# Designing a minibinder against a DUF1801 protein

The target is a DUF1801 domain-containing protein from Alteromonadales.

Target sequence: MTNTHLLTASWDHYPSAAKAYLLALTQLIYEVASEQQFGEVAASLKWGQVSFTVKGGSSVRLDWTINAPEQVALYFICHTRLVDTFKQLYGEQLILQGNRAIILPLTQPIPINILRHSIKLTFSYQRIKHLPLLGC

Starting binder: SSFFSDEDFEDLIEDFVEVMKNRGRAYSRAELRKMGKEGLEELYEEGLADGLSEEELKALVDYYVDLFVEVVLERQRKLFQ

Computed backbone of the complex, before any changes:
Amino acid sequence: MTNTHLLTASWDHYPSAAKAYLLALTQLIYEVASEQQFGEVAASLKWGQVSFTVKGGSSVRLDWTINAPEQVALYFICHTRLVDTFKQLYGEQLILQGNRAIILPLTQPIPINILRHSIKLTFSYQRIKHLPLLGC
Amino acid sequence: SSFFSDEDFEDLIEDFVEVMKNRGRAYSRAELRKMGKEGLEELYEEGLADGLSEEELKALVDYYVDLFVEVVLERQRKLFQ
């Protein structure tokens, strides 16, 4: 049993649609890490949220909250400016919150290709952090 | 510009406060200290990769962990009164 399974059990008390969406995002994270050969995904709690990272990358956190019940979010470390890069690349196609989050309404399908690229950038962070617009 | 600015710290605080508001709960001093140490470990590792000294990074992380705890305790007091 991976550490991920134990951590995502904390979502069991969320609405079923939210939990399903978060699990689909989790699967997408692991798929990107495998396909891009980033190595083992490390899952943990950071700031009270389920967090995923790889060696040489930055982390992404996934959550749902009671006061924003119709959506889930991917959270990124603010000082990386990853969300600023996502805004430049995909700002017309994503709901973004400040320098910290991609917001995903539960009524909309996962934007698969955009999120695959966002996860790839996040997990590449240490290699690309000094490049303008993270190399994009 | 700088490795980790006061503005970066303010963004971290607002991020944590927003999550705390959305979860509807407050945290003890001990919980916040643990969260700060765990969360800022990534900053320490990033600084090492950038060539900053361990001494400077330890001091920086210790400073921001202490500051995180005190700032959040004050913010949550206002939120949950």

Every structure and binding outcome here is computed from a modeled interface, not measured.

## Step 1: p.Gly36Ser

Q: Binder Gly36 only grazes target Trp47. Judge the p.Gly36Ser variant: does binding drop?

A: No, it holds steady in the prediction. Serine rests against Trp47, apparently adding little, and the starting design remains the running best.

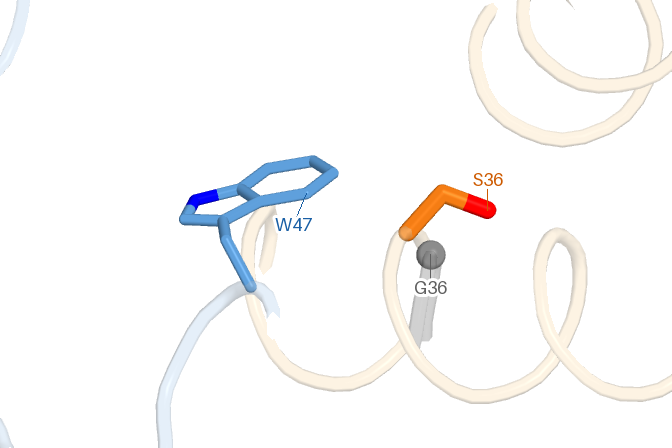
p.Gly36Ser beside target Trp47, with the old side chain gray, the new one orange and target residues blue. Each close-up shows one of several predicted models, with close polar atoms joined by dashes; the text goes by what most predictions agree on, which may be fewer bonds.

## Step 2: p.Asn22Tyr

Q: Binder Asn22 touches target Thr65 and forms backbone hydrogen bonds with Ile66 and Asn67. True or false: p.Asn22Tyr weakens binding?

A: True, predicted binding is far weaker, with no reliable placement of the binder. The ring may be too bulky where the backbones meet.

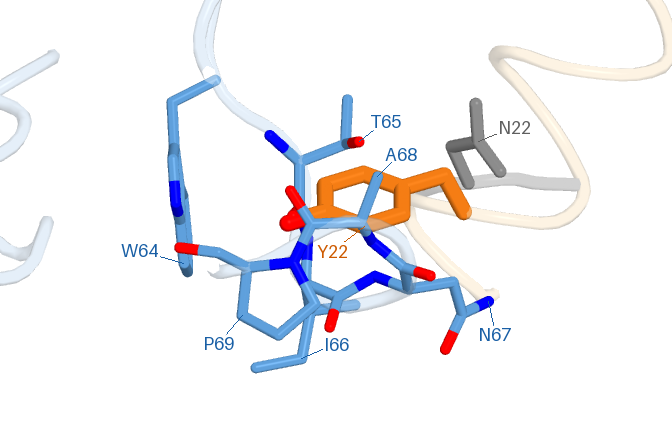
p.Asn22Tyr overlaid on the earlier pose, near target Thr65, Ile66 and Asn67.

## Step 3: p.Glu46Tyr/p.Phe68Ile

Q: Binder Glu46 hydrogen-bonds to target His79 and Tyr125 and pairs with Lys129, while binder Phe68 touches Trp47. Should I worry about p.Glu46Tyr/p.Phe68Ile?

A: Yes, binding is predicted to worsen sharply, and no convincing complex emerges. Losing either the charge or the Phe68 ring could be responsible.

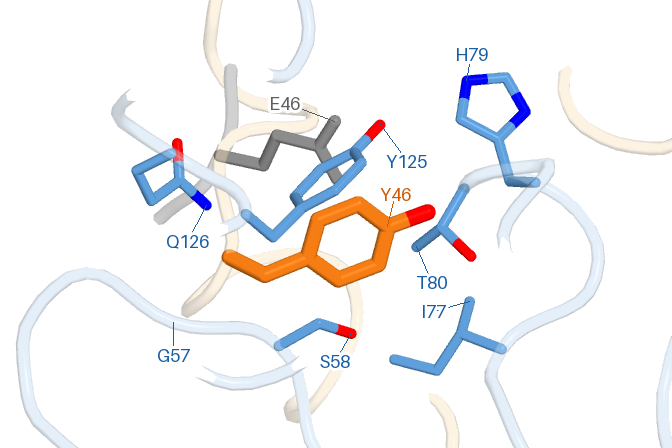
p.Glu46Tyr near target Ile77, His79 and Tyr125.

## Step 4: p.Ala26Val

Q: Binder Ala26 sits in a loop without lasting target contact. Weaker or stronger with p.Ala26Val?

A: Neither, by prediction. Valine also stays clear of the target, which probably explains the tie, although binder Glu42 and Glu46 lose some polar contacts. Alanine stays.

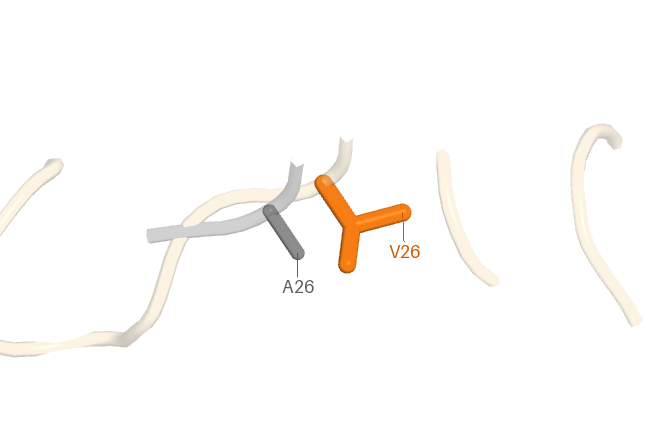
p.Ala26Val, with no target residue close enough to draw.

## Step 5: p.Phe68Ile

Q: Binder Phe68, in the third helix, lies against target Trp47. Does p.Phe68Ile alone leave binding better or worse?

A: Worse, the model says. Isoleucine loses touch with Trp47, as does binder Leu40, suggesting that the longer ring completes a hydrophobic pocket. The milder drop implies that p.Glu46Tyr added to the damage in step 3.

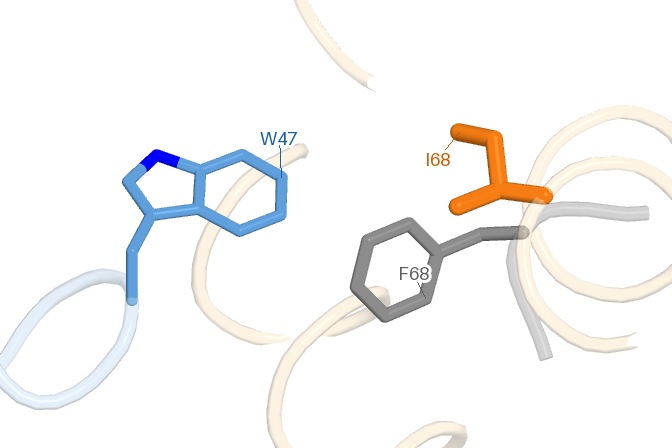
p.Phe68Ile beside target Trp47.

## Step 6: p.Asn22Asp

Q: Binder Asn22 lies along the target's Thr65–Asn67 loop. Judge p.Asn22Asp: does binding drop?

A: No, predicted binding climbs steeply, making this the running best. Aspartate keeps the Thr65 contact and a backbone bond to Asn67. Binder Asp15, Val19 and Arg23 gain contacts with Trp47, while Leu40 loses its own. A negative charge of unchanged size may seat the first helix better near the target's arginines, though the contacts don't establish that.

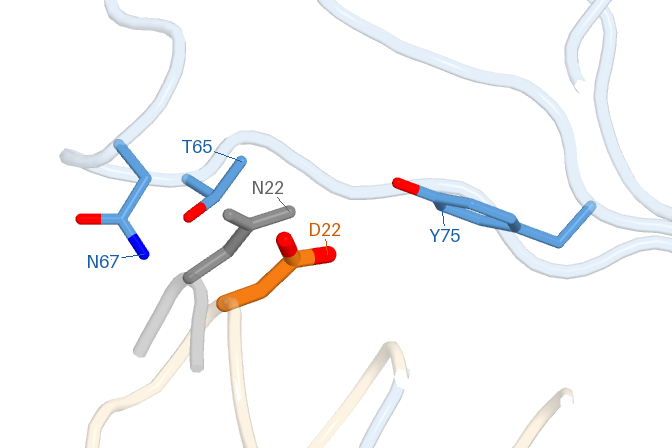
p.Asn22Asp near target Thr65, Asn67 and Tyr75.

## Step 7: p.Arg23Tyr

Q: Binder Arg23 forms a salt bridge with target Asp63 and hydrogen-bonds to the backbone of Trp47 and Gly48. True or false: p.Arg23Tyr weakens binding?

A: False, modeled binding is about the same. Tyrosine leans on Gln49 and hydrogen-bonds to Asp63, plausibly replacing what arginine supplied. The running best keeps arginine.

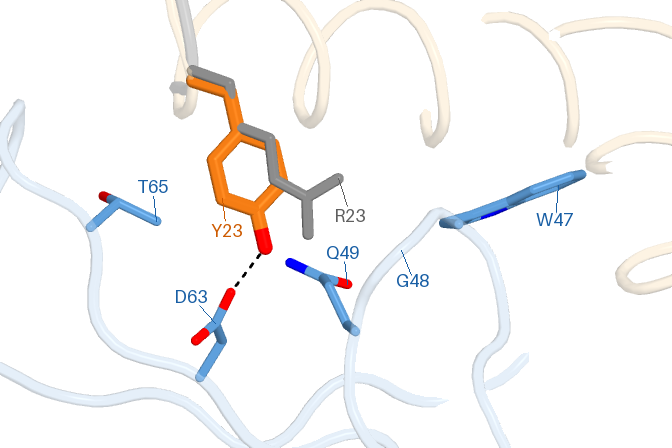
p.Arg23Tyr near target Gly48, Gln49 and Asp63.

## Step 8: p.Phe16Met/p.Glu45Gln

Q: Binder Phe16 presses against target Trp47, and binder Glu45 just brushes Gln126. Might p.Phe16Met/p.Glu45Gln wreck binding?

A: Yes, predicted binding falls steeply, leaving no trustworthy pose. Flexible methionine may replace the ring poorly, but the charge lost at position 45 could also matter.

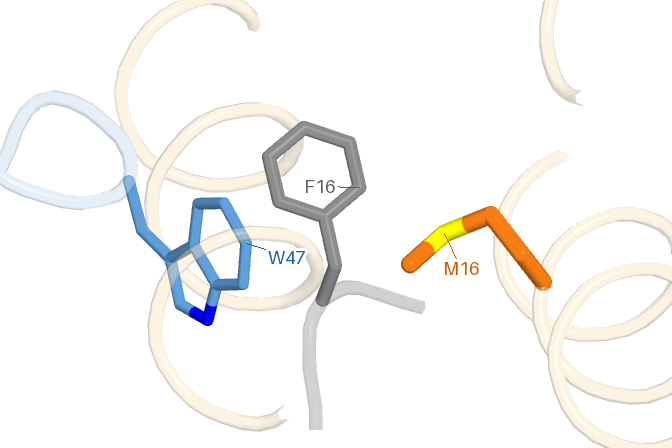
p.Phe16Met overlaid on the earlier pose, beside target Trp47.

## Step 9: p.Asp15Gln

Q: Binder Asp15 forms salt bridges with target Arg61 and Arg100, hydrogen-bonds to Trp47 and touches Cys78. Weaker or stronger with p.Asp15Gln?

A: Weaker, in the model. Glutamine hydrogen-bonds to Arg61 and touches Arg100, but a neutral amide cannot form salt bridges. These arginines likely need a negative partner.

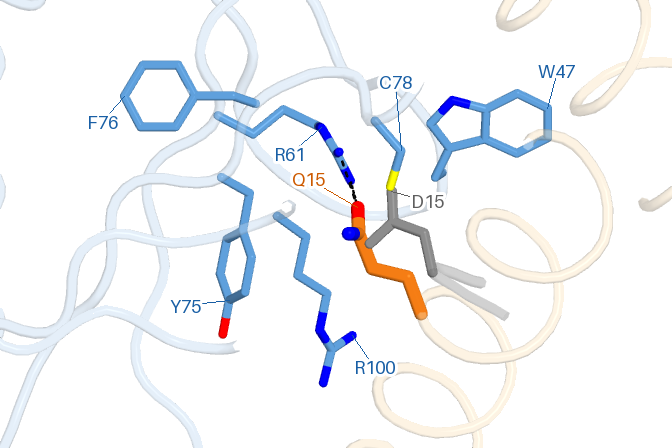
p.Asp15Gln near target Trp47, Arg61 and Arg100.

## Step 10: p.Ala49Leu

Q: Binder Ala49, in the second helix, hardly reaches target Gln126. Tell me whether p.Ala49Leu leaves binding better or worse.

A: Far worse, by prediction, and the binder's position becomes uncertain. There may be too little room for leucine at this polar edge.

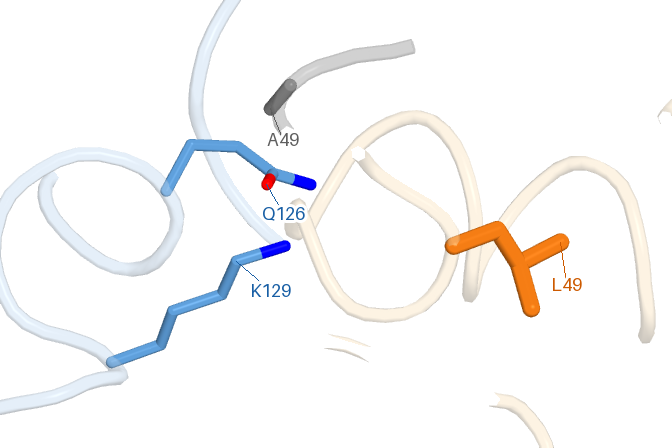
p.Ala49Leu overlaid on the earlier pose, near target Gln126 and Lys129.

## Step 11: p.Glu18Tyr/p.Glu46Leu

Q: Binder Glu18 touches target Arg100, while binder Glu46 hydrogen-bonds to His79 and, through its backbone, Lys129. Judge p.Glu18Tyr/p.Glu46Leu: does binding drop?

A: Yes, predicted binding drops heavily. Tyrosine reaches Tyr75, Gln97 and Arg100, and leucine meets Ser58, Ile77 and Tyr125. However, position 46 loses its His79 bond, and binder Asp8 its salt bridge to Arg81. Added packing seemingly cannot repay the polar losses, though neither mutation can be singled out.

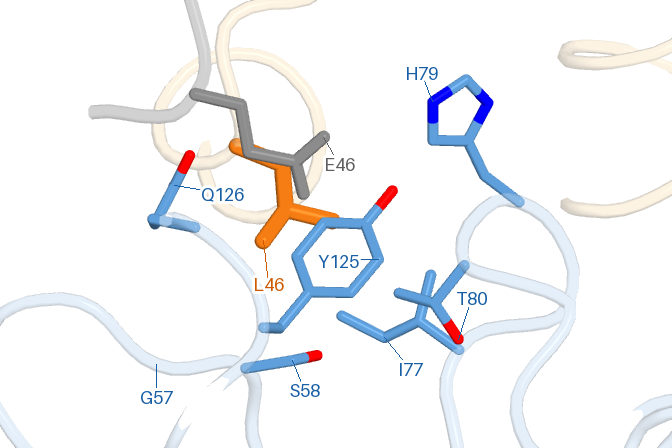
p.Glu46Leu near target Ser58, Ile77, His79 and Tyr125.

## Step 12: p.Phe16Val

Q: Binder Phe16 sits against target Trp47. True or false: with p.Phe16Val, the binder falls behind the running best?

A: True, predicted binding is much poorer, with no dependable docking. Valine is probably too short to cover the tryptophan, and its branched shape suits helices less well.

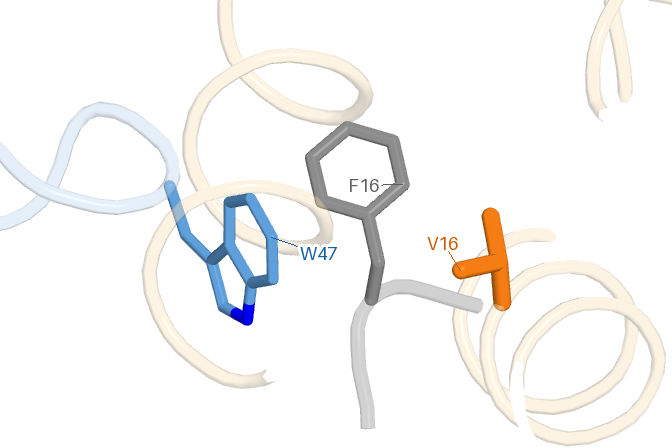
p.Phe16Val overlaid on the earlier pose, beside target Trp47.

## Step 13: p.Asp11Phe/p.Asp22Gln

Q: Binder Asp11 touches target Cys78 and pairs with Arg81, while binder Asp22 meets Thr65 and Asn67. Should p.Asp11Phe/p.Asp22Gln worry me?

A: Yes, binding is expected to be far worse. The binder shifts, with phenylalanine against Arg100 and glutamine contacting Trp64, Thr65 and the Ile66 backbone. Removing acids from a helix facing arginines is a plausible cause, but either mutation could dominate.

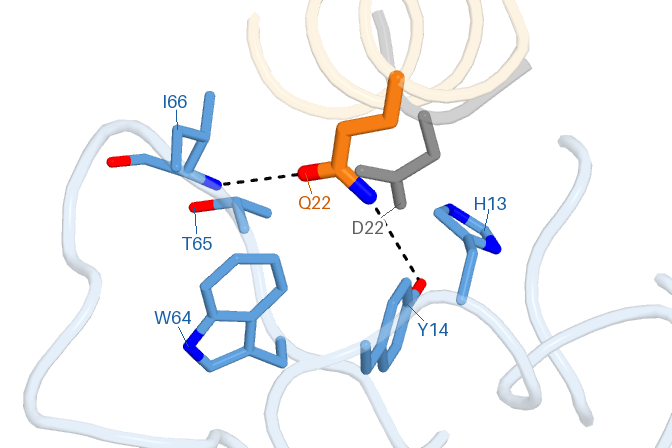
p.Asp22Gln near target Trp64, Thr65 and Ile66, with the old binder overlaid on the new pose.

## Step 14: p.Glu18Asp

Q: Binder Glu18 rests against target Arg100. Weaker or stronger with p.Glu18Asp?

A: Much weaker, the model predicts. Aspartate keeps that contact and even adds a salt bridge to Arg100, so the contacts don't explain the result. Its lower preference for helices is one possibility.

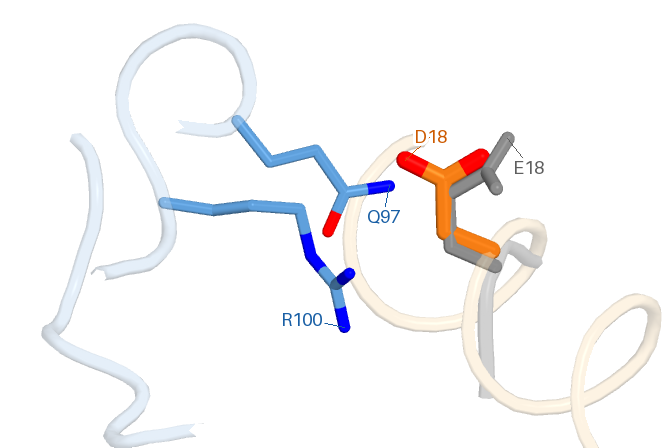
p.Glu18Asp near target Gln97 and Arg100.

## Step 15: p.Leu12Val/p.Asp15Tyr

Q: Binder Leu12 touches target Trp47, and binder Asp15 pairs with Arg61 and Arg100. Does p.Leu12Val/p.Asp15Tyr leave binding better or worse?

A: Predicted binding is far worse. Valine still reaches Trp47, and tyrosine contacts Trp47, Gln49, Tyr75 and Arg100. But position 15's salt bridges vanish, as do those from binder Asp8 and Asp11 to Arg81. Lost charge pairing fits step 9, though valine may contribute.

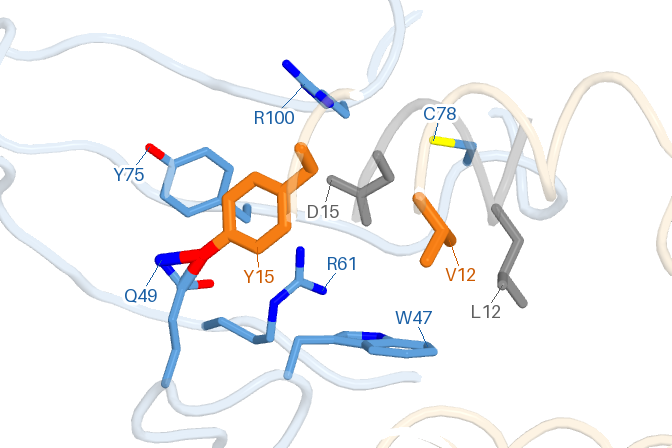
p.Leu12Val/p.Asp15Tyr near target Trp47, Gln49, Arg61 and Arg100.

## Step 16: p.Glu18Gln/p.Arg23Lys

Q: Binder Glu18 touches target Arg100, while binder Arg23 pairs with Asp63 and bonds to the Trp47–Gly48 backbone. Judge p.Glu18Gln/p.Arg23Lys: does binding drop?

A: No, predicted binding climbs, and this becomes the running best. Glutamine keeps the Arg100 contact, and lysine keeps the Asp63 salt bridge while giving up the backbone bonds. Binder Asp11 gains a hydrogen bond to Asn99, and Val19 moves from Trp47 to Gln49. The helix may settle more comfortably, but neither mutation can take sole credit.

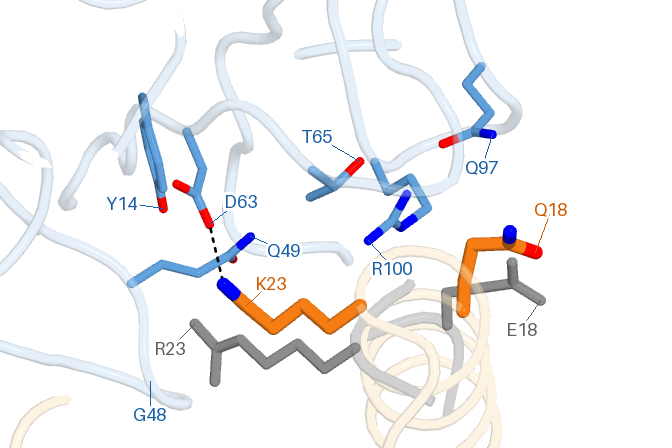
p.Glu18Gln/p.Arg23Lys near target Gln49, Asp63 and Arg100.

## What this target wants

The overall best design carries p.Glu18Gln/p.Asn22Asp/p.Arg23Lys. It has a confidently modeled interface and is predicted to bind far better than the start.

Final binder: SSFFSDEDFEDLIEDFVQVMKDKGRAYSRAELRKMGKEGLEELYEEGLADGLSEEELKALVDYYVDLFVEVVLERQRKLFQ

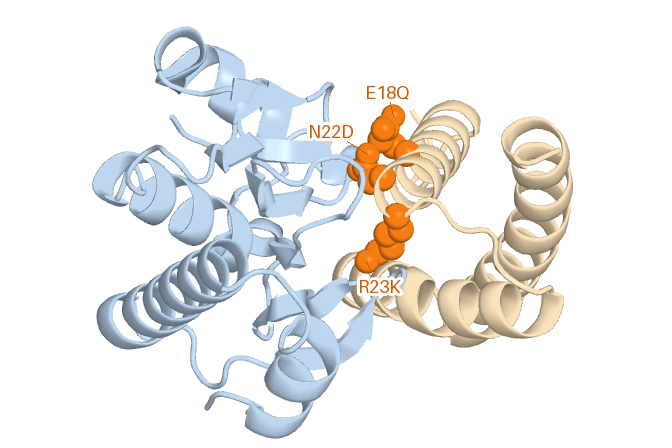
The final complex, with the target pale blue, the binder pale orange and the changed side chains as orange spheres.

The predictions favor a hydrophobic pocket around target Trp47, lined by binder Leu12, Phe16, Met35, Leu40 and Phe68. Keep the aromatic rings at 16 and 68.

Around that pocket, they favor matched charges. Binder Asp15 pairs with target Arg61 and Arg100, and Asp11 with Arg81. Compact Asp22 lies along the Thr65–Asn67 loop and, in the final model, also pairs with Arg100. Position 23 suits a partner for Asp63, with lysine working well alongside glutamine at 18. On the second helix, binder Glu42 bonds to target Ser58 and Ser59, while Glu46 and Asp50 pair with Lys129.

The models argue against bulk at binder positions 22 and 49, aspartate at 18, and swapping interface acids for hydrophobic residues. Extra contacts alone do not ensure stronger predicted binding.